The surface we are concerned with belongs to a Toprim domain-containing protein from Bacillales. On this face, helices present a mixture of hydrophobic and charged side chains, bordered by acidic loops and the amino terminus. The binder covering it was an antibody Fv. All the structures here were modeled, and the effects on binding were estimated from them without any experimental test.

The target sequence: MEFRRVLIVEGASDRQRLQKVLAEQVEIICTNGTVSPYRIEEMLMPYEDCELFVFFDADESGEKIRTLFKRAYPEAIHLYTERVYKQVETTPYRVLASILLAENFEIHPEFLL

The starting Fv: VH: QVQLQESGPGLVKPSETLSLTCTVSGFTVGRRRLHWVRQAPGKGLEWLGVIQPRGRTNYNTPFTSRLTISVDTSKNQFSLKLSSVTAADTAVYYCARRRFTYIYHWGQGTLVTVSS VL: EIVLTQSPDFQSVTPKEKVTITCRASQSVWYLLHWYQQKPDQSPKLLIKHRKTLLSGIPSRFSGSGSGTDFTLTINSLEAEDAATYYCQQSVGGTWTFGQGTKLEIK

I will mark binder residues H: for the heavy chain and L: for the light, and leave target residues without a prefix. Numbering runs sequentially along each chain.

At the start, CDR-H3 lay against the helices, heavy-chain arginines paired with E48, D49, E51 and E75, and CDR-L1 rested on P37, R71 and A72. Each variant was made from the best design up to that point, which I will call the working design.

## H:R54→H/H:T101→I

The H:R54→H/H:T101→I variant was predicted to associate with the target less readily than the starting Fv. In CDR-H2, H:R54 had lain against F3 and formed a salt bridge with E51, while H:T101 in CDR-H3 had touched A72. The variant could not be placed reliably on the target, so we have no new contacts to inspect, and neither substitution can be blamed alone. The starting Fv remained the working design.

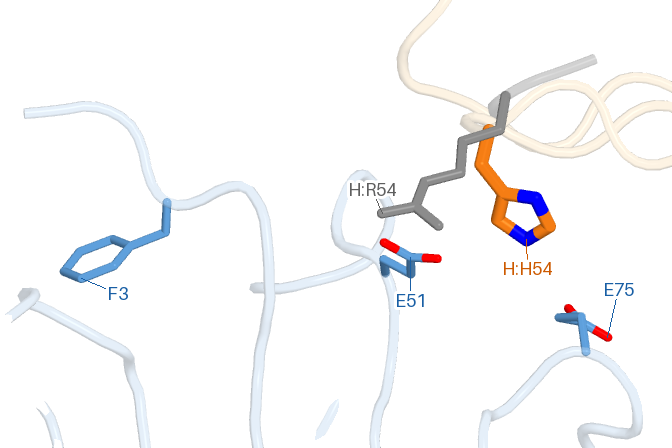
H:R54→H near F3, E51 and E75, with the old side chain in gray, the new one in orange and target residues in blue. Dashes in these pictures mark polar contacts in a single prediction; the text follows the consensus of the predictions, so the two can differ.

## H:F100→L

For H:F100→L, the computed verdict on binding was strongly favorable. This CDR-H3 phenylalanine had sat among E41, L44, M45 and Y73. Leucine kept those neighbors and also reached E48. Nearby, H:T101 came against Y73 and L:H50 against E41, although H:R31 lost its salt bridge to D49.

My reading is that a smaller, more pliable hydrophobic side chain suited this patch better than a flat ring and let its neighbors settle in. The substitution was carried forward.

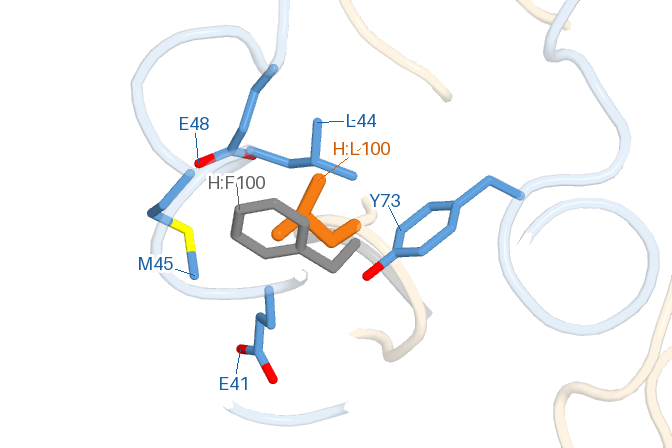
H:F100→L among target residues E41, L44, M45, E48 and Y73.

## L:W30→L

When L:W30→L was evaluated for binding, the prediction was strongly unfavorable. Leucine in this CDR-L1 position still touched R71, as tryptophan had, but the Fv shifted on the target. H:R33 lost a hydrogen bond to the E48 backbone, H:R54 left F3, and H:L100 left E41. New contacts, including a salt bridge from H:R54 to E103, apparently did not compensate.

An indole offers arginine a broad, electron-rich face that leucine lacks, and this may have helped hold the Fv in position. Tryptophan stayed.

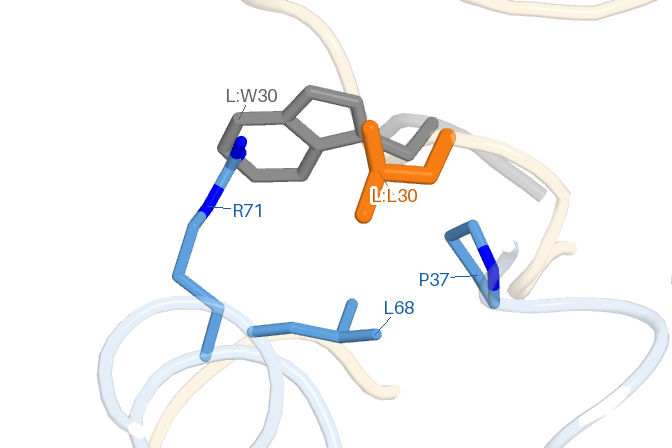
L:W30→L near P37, L68 and R71, with the old binder superimposed on the new pose.

## H:Q52→N

Against the working design, H:Q52→N was predicted to lose on binding, and it was dropped. Both amides rested against E75 from CDR-H2. Asparagine is shorter by a methylene and may have met the glutamate less comfortably, but the contacts themselves did not explain the loss.

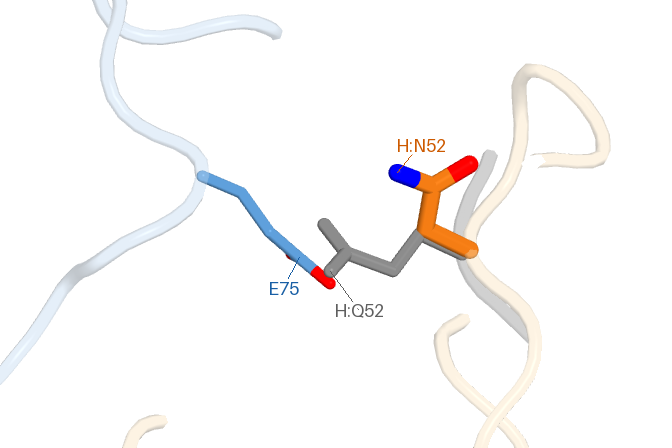
H:Q52→N beside target residue E75.

## H:T101→Y

H:T101→Y was expected to lower affinity sharply. Threonine had fitted against A72 and Y73, right beside H:L100, whereas the tyrosine variant gave no trustworthy model of the complex. A large ring may have crowded this part of CDR-H3, though that is only an inference. Threonine was retained.

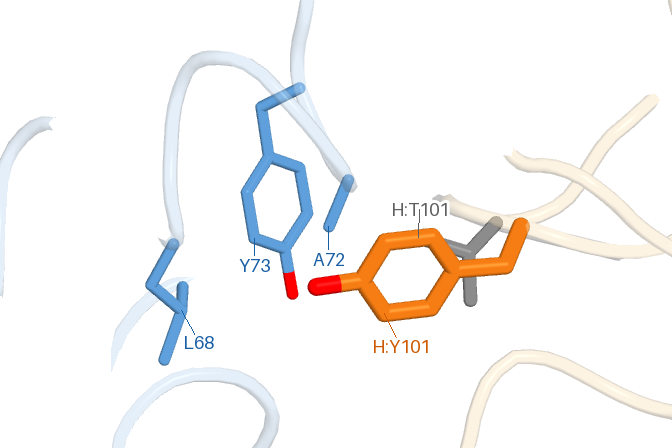
H:T101→Y near L68, A72 and Y73, with the variant superimposed on the earlier design's pose.

## H:G30→L/H:R56→N

Built from the working design, H:G30→L/H:R56→N was modeled as a much weaker binder. H:G30 in CDR-H1 had only grazed F3, and H:R56 in CDR-H2 had only grazed E75. Neither replacement held a consistent contact. The Fv moved, drawing H:P53 and H:R54 off F3 and breaking the hydrogen bond from H:R31 to the E2 backbone, while H:R54 found E103.

Losing glycine's backbone freedom could have reshaped the loop, or losing a positive charge could have mattered beside this acidic surface. The pair did not separate those possibilities, and neither substitution was kept.

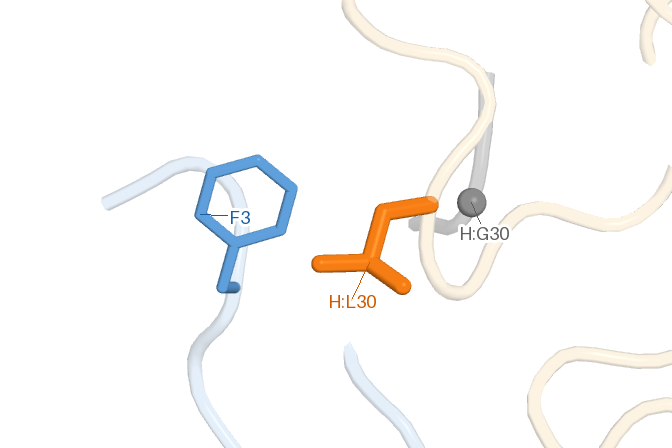
H:G30→L near F3, with the old binder overlaid on the new pose.

## H:L100→Y

The H:L100→Y variant was predicted to associate far less readily than the working design. Tyrosine made a hydrogen bond to the E41 backbone and still touched E41 and Y73, but it gave up leucine's contacts with L44, M45 and E48. H:T101 also slipped off Y73.

A new hydrogen bond seems to have been a poor exchange for hydrophobic packing. As with phenylalanine, the ring fared worse than leucine, which stayed.

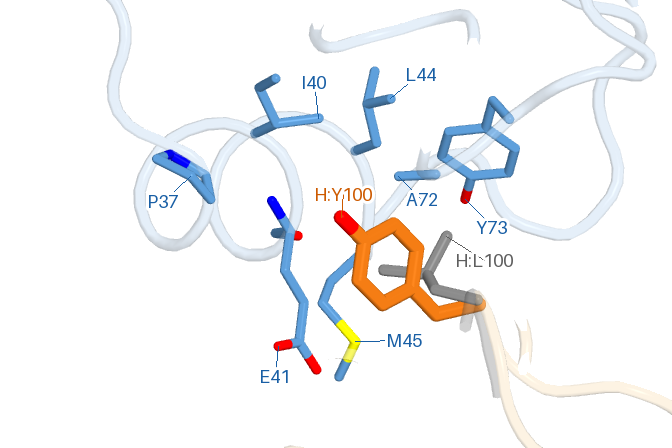
H:L100→Y with surrounding target residues, including E41, L44, M45 and Y73.

## H:R32→A/L:R51→I

Turning to H:R32→A/L:R51→I, the predicted effect on binding was favorable. In CDR-H1, H:R32 had by now formed a salt bridge with E48, and alanine merely brushed D49. In CDR-L2, L:R51 had skimmed Y38, and isoleucine found no lasting partner. Elsewhere, H:R97 gained salt bridges to E48 and D49, and H:R31 met R4, while L:L32 left R71.

Perhaps thinning a crowded cluster of arginines let a better-placed one take over the acidic loop. We cannot divide the credit between the substitutions, and both joined the working design.

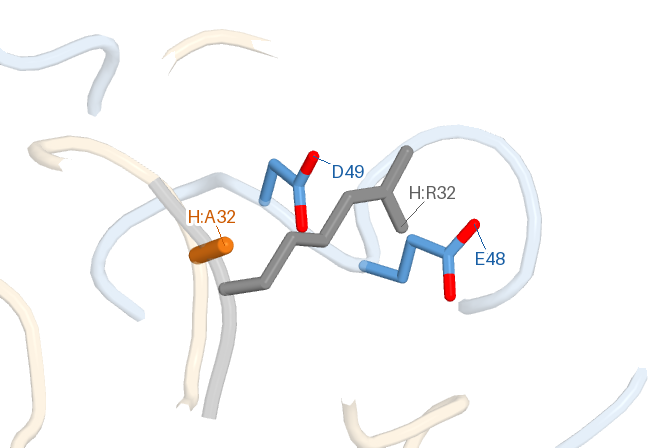
H:R32→A beside target residues E48 and D49.

## H:R33→Y

H:R33→Y was assessed next, and the computed call on binding was unfavorable. From CDR-H1, this arginine had donated hydrogen bonds to the backbone of E48 and C50 and formed a salt bridge with E75. Tyrosine preserved only the packing against E75. H:R99 gained contact with M45, but H:T101 lost its hydrogen bond to E41.

A neutral ring presumably could not replace a group that supplied both charge and hydrogen bonds. Arginine remained.

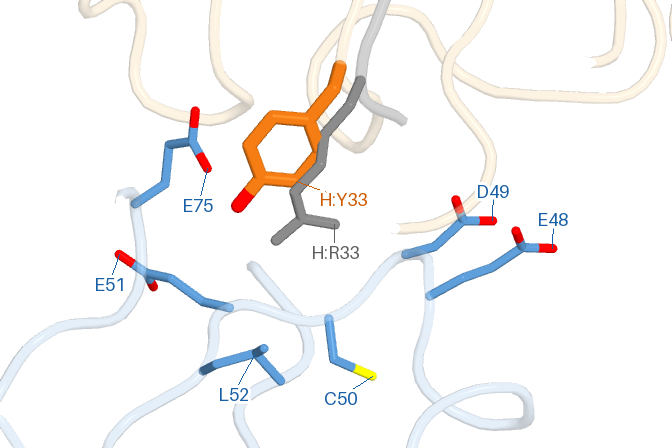
H:R33→Y near target residues E48, D49, C50 and E75.

## H:T101→R

Against the working design, H:T101→R was predicted to lose heavily on binding. Threonine had hydrogen-bonded to E41 while nestling against E41, A72 and Y73. Arginine left E41, kept A72 and Y73, and added a hydrogen bond to the A72 backbone, contact with P74 and a salt bridge to E75. The framework residue H:T73 came off M1.

Those new interactions look attractive, and they do not explain so large a loss. Together with the tyrosine result, the outcome suggested that bulk was costly here. The variant was set aside.

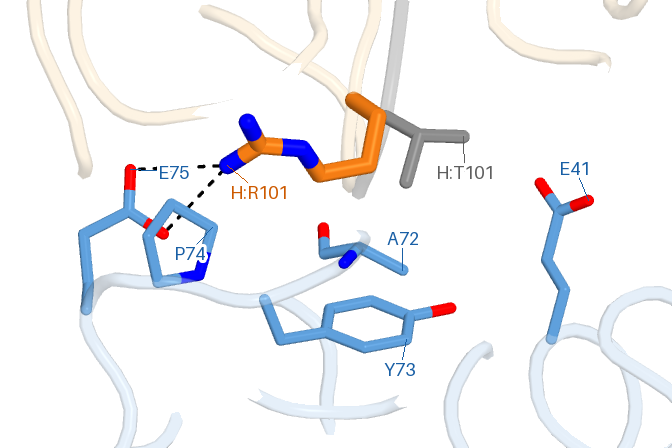
H:T101→R among target residues E41, A72, Y73, P74 and E75.

## L:V92→Q

L:V92→Q was expected to leave affinity about where it was. Valine in CDR-L3 had scarcely reached R71, whereas glutamine lay against it and formed a hydrogen bond. Polar groups give up bonds to water when they pair, which may have canceled the benefit. The working design kept valine.

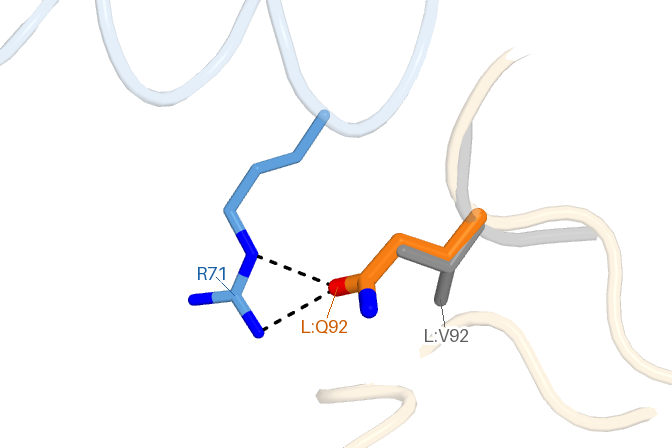
L:V92→Q beside target residue R71.

## H:P53→Y/L:V29→W

The H:P53→Y/L:V29→W variant, made from the working design, came out as the weaker predicted binder. In CDR-H2, proline had rested on F3. Tyrosine instead lay against E51 and E75 and hydrogen-bonded to the E75 backbone. In CDR-L1, tryptophan made fuller contact with R71 than valine had. H:R54 gained a salt bridge to E103 but stopped packing against E51, H:T101 gained a backbone hydrogen bond with E41, and H:T73 left M1.

The larger side chains may have disturbed the fit around the target's amino terminus, but either could have been responsible. Neither went forward.

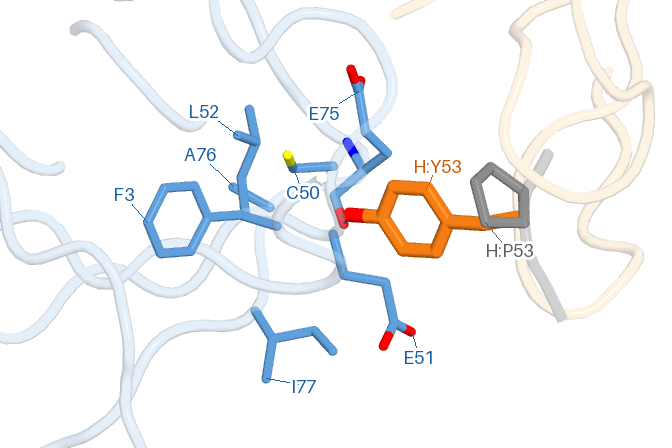
H:P53→Y with nearby target residues, including F3, E51 and E75.

## H:L100→I

The H:L100→I variant was computed to associate much less readily than the working design. Yet isoleucine touched the same residues as leucine: E41, L44, M45, E48 and Y73. Farther away, L:K49 gained a salt bridge to E41, while H:P53 lost F3 and H:T73 lost M1.

The local contacts do not account for this. Isoleucine branches closer to the backbone, so I suspect that shape mattered even at equal size. Leucine was kept.

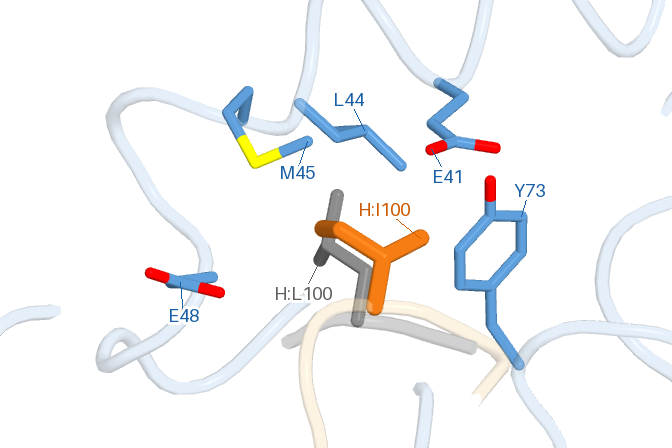
H:L100→I among target residues E41, L44, M45, E48 and Y73.

## H:T101→N

For H:T101→N, the modeled verdict on binding was neutral. Asparagine retained Y73 but gave up threonine's contacts with E41 and A72. Its neighbor H:Y102 picked up a hydrogen bond to E41, while H:R99 met M45 and H:T28 met M1.

This position apparently tolerated another small polar residue, perhaps because the loop could satisfy E41 in another way. With no clear gain, threonine stayed.

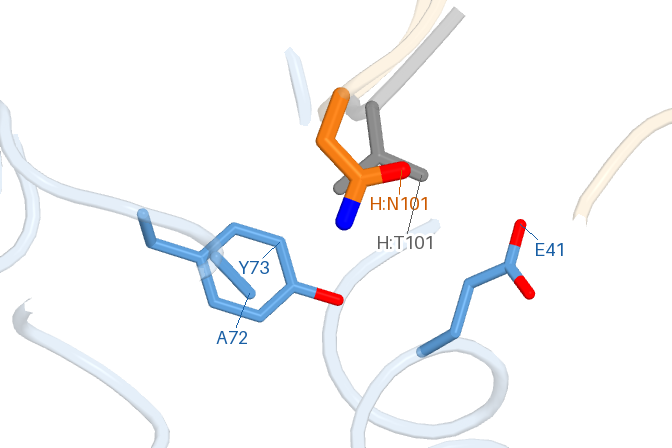
H:T101→N near target residues E41, A72 and Y73.

## H:R97→Y

When H:R97→Y was evaluated, the binding prediction was unfavorable. Arginine at the base of CDR-H3 had formed salt bridges with E48 and D49, while tyrosine made only glancing contact with E48. The simplest inference is that these adjacent carboxylates needed a positive partner here. Arginine was retained.

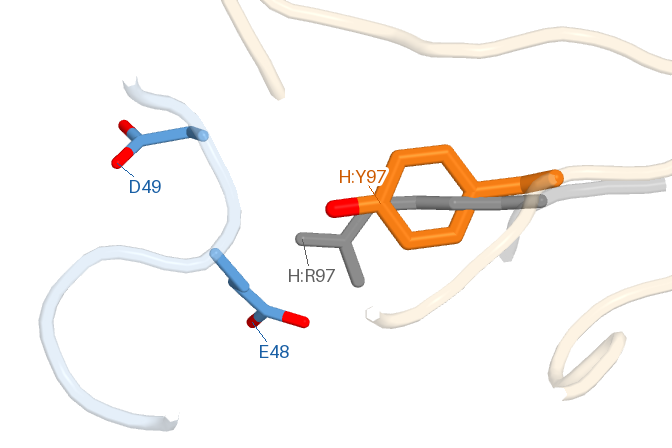
H:R97→Y beside target residues E48 and D49.

## H:R33→T

Compared with the working design, H:R33→T lost on predicted binding. Threonine made no persistent contact, so arginine's bonds to the E48 and C50 backbone and its salt bridge to E75 all disappeared. H:R31 moved from R4 to F3, H:R99 met M45, and H:T73 left M1.

Both a large and a small neutral replacement had now fallen short, suggesting that this site called for reach combined with charge. The working design was unchanged.

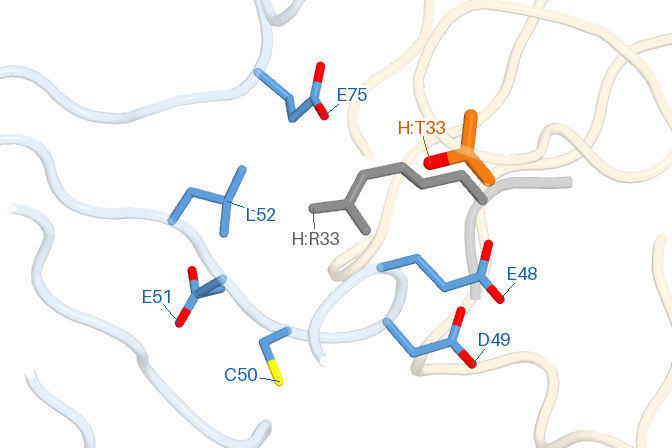
H:R33→T near target residues E48, D49, C50 and E75.

## H:R97→Y/H:L100→H

H:R97→Y/H:L100→H was expected to reduce affinity greatly. Tyrosine replaced the salt bridges to E48 and D49 with a hydrogen bond to D49. Histidine touched E41, L44 and E48, hydrogen-bonding to the last, but lost M45 and Y73. Among the surrounding changes, H:Y102 replaced H:T101 as a hydrogen-bond partner of E41, and L:H50 stopped packing there.

H:R97→Y alone had done less harm, so a polar ring in the hydrophobic patch probably added to the cost. Neither substitution was adopted.

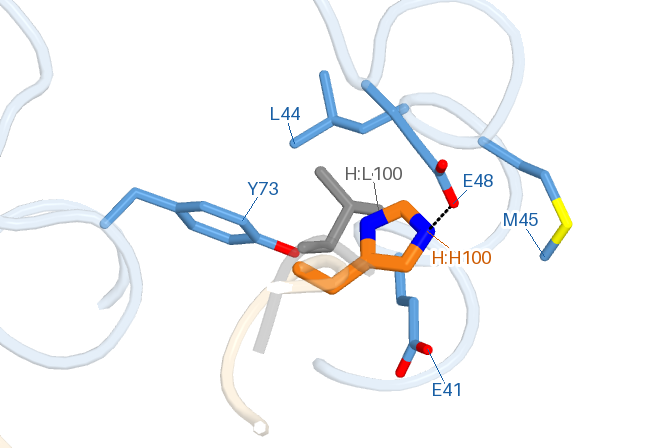
H:L100→H among target residues E41, L44, M45, E48 and Y73.

## L:G94→A

Built from the working design, L:G94→A was predicted to be the stronger binder, and it was carried forward. Glycine and alanine alike only brushed P74 from CDR-L3, and the added contact was a distant one, between H:T28 and M1. Alanine may have steadied the loop by restricting its backbone, but the local contacts offered no explanation.

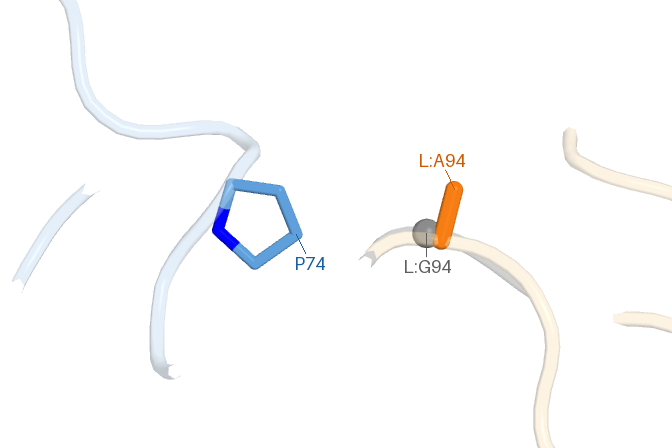
L:G94→A beside target residue P74.

## What the target wants

The best design overall carried H:R32→A/H:F100→L/L:R51→I/L:G94→A. It was predicted to bind far better than the starting Fv, and its interface was modeled with confidence.

Its sequences: VH: QVQLQESGPGLVKPSETLSLTCTVSGFTVGRARLHWVRQAPGKGLEWLGVIQPRGRTNYNTPFTSRLTISVDTSKNQFSLKLSSVTAADTAVYYCARRRLTYIYHWGQGTLVTVSS VL: EIVLTQSPDFQSVTPKEKVTITCRASQSVWYLLHWYQQKPDQSPKLLIKHIKTLLSGIPSRFSGSGSGTDFTLTINSLEAEDAATYYCQQSVGATWTFGQGTKLEIK

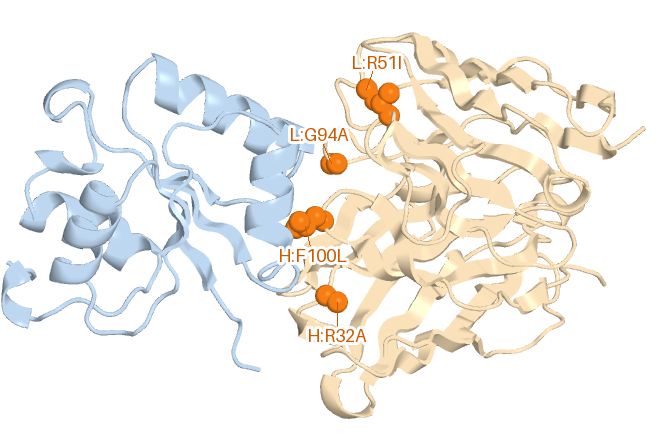
The whole final complex, with the target in pale blue, the binder in pale orange and the side chains that differ from the start as orange spheres.

On the helical patch formed by E41, L44, M45 and neighboring Y73, the predictions favored leucine at H:100, well ahead of phenylalanine, tyrosine and even isoleucine. Next door at H:101, they favored a small polar residue, threonine or asparagine, and strongly disfavored tyrosine and arginine.

Along the acidic loops, they favored arginine at H:33, reaching E75 and the backbone of E48 and C50, and at H:97, pairing with E48 and D49. Placement seemed to matter more than total charge, since the arginines at H:32 and L:51 could be removed together with a predicted gain.

Around the edges, they favored tryptophan at L:30 against R71, glutamine at H:52 against E75, and alanine at L:94. Keeping H:P53 and H:R54 against F3 also looked useful, although those positions were changed only in paired substitutions. The thing to avoid, on these predictions, was giving up a close hydrophobic fit or a well-placed arginine for a bulkier side chain or an extra hydrogen bond.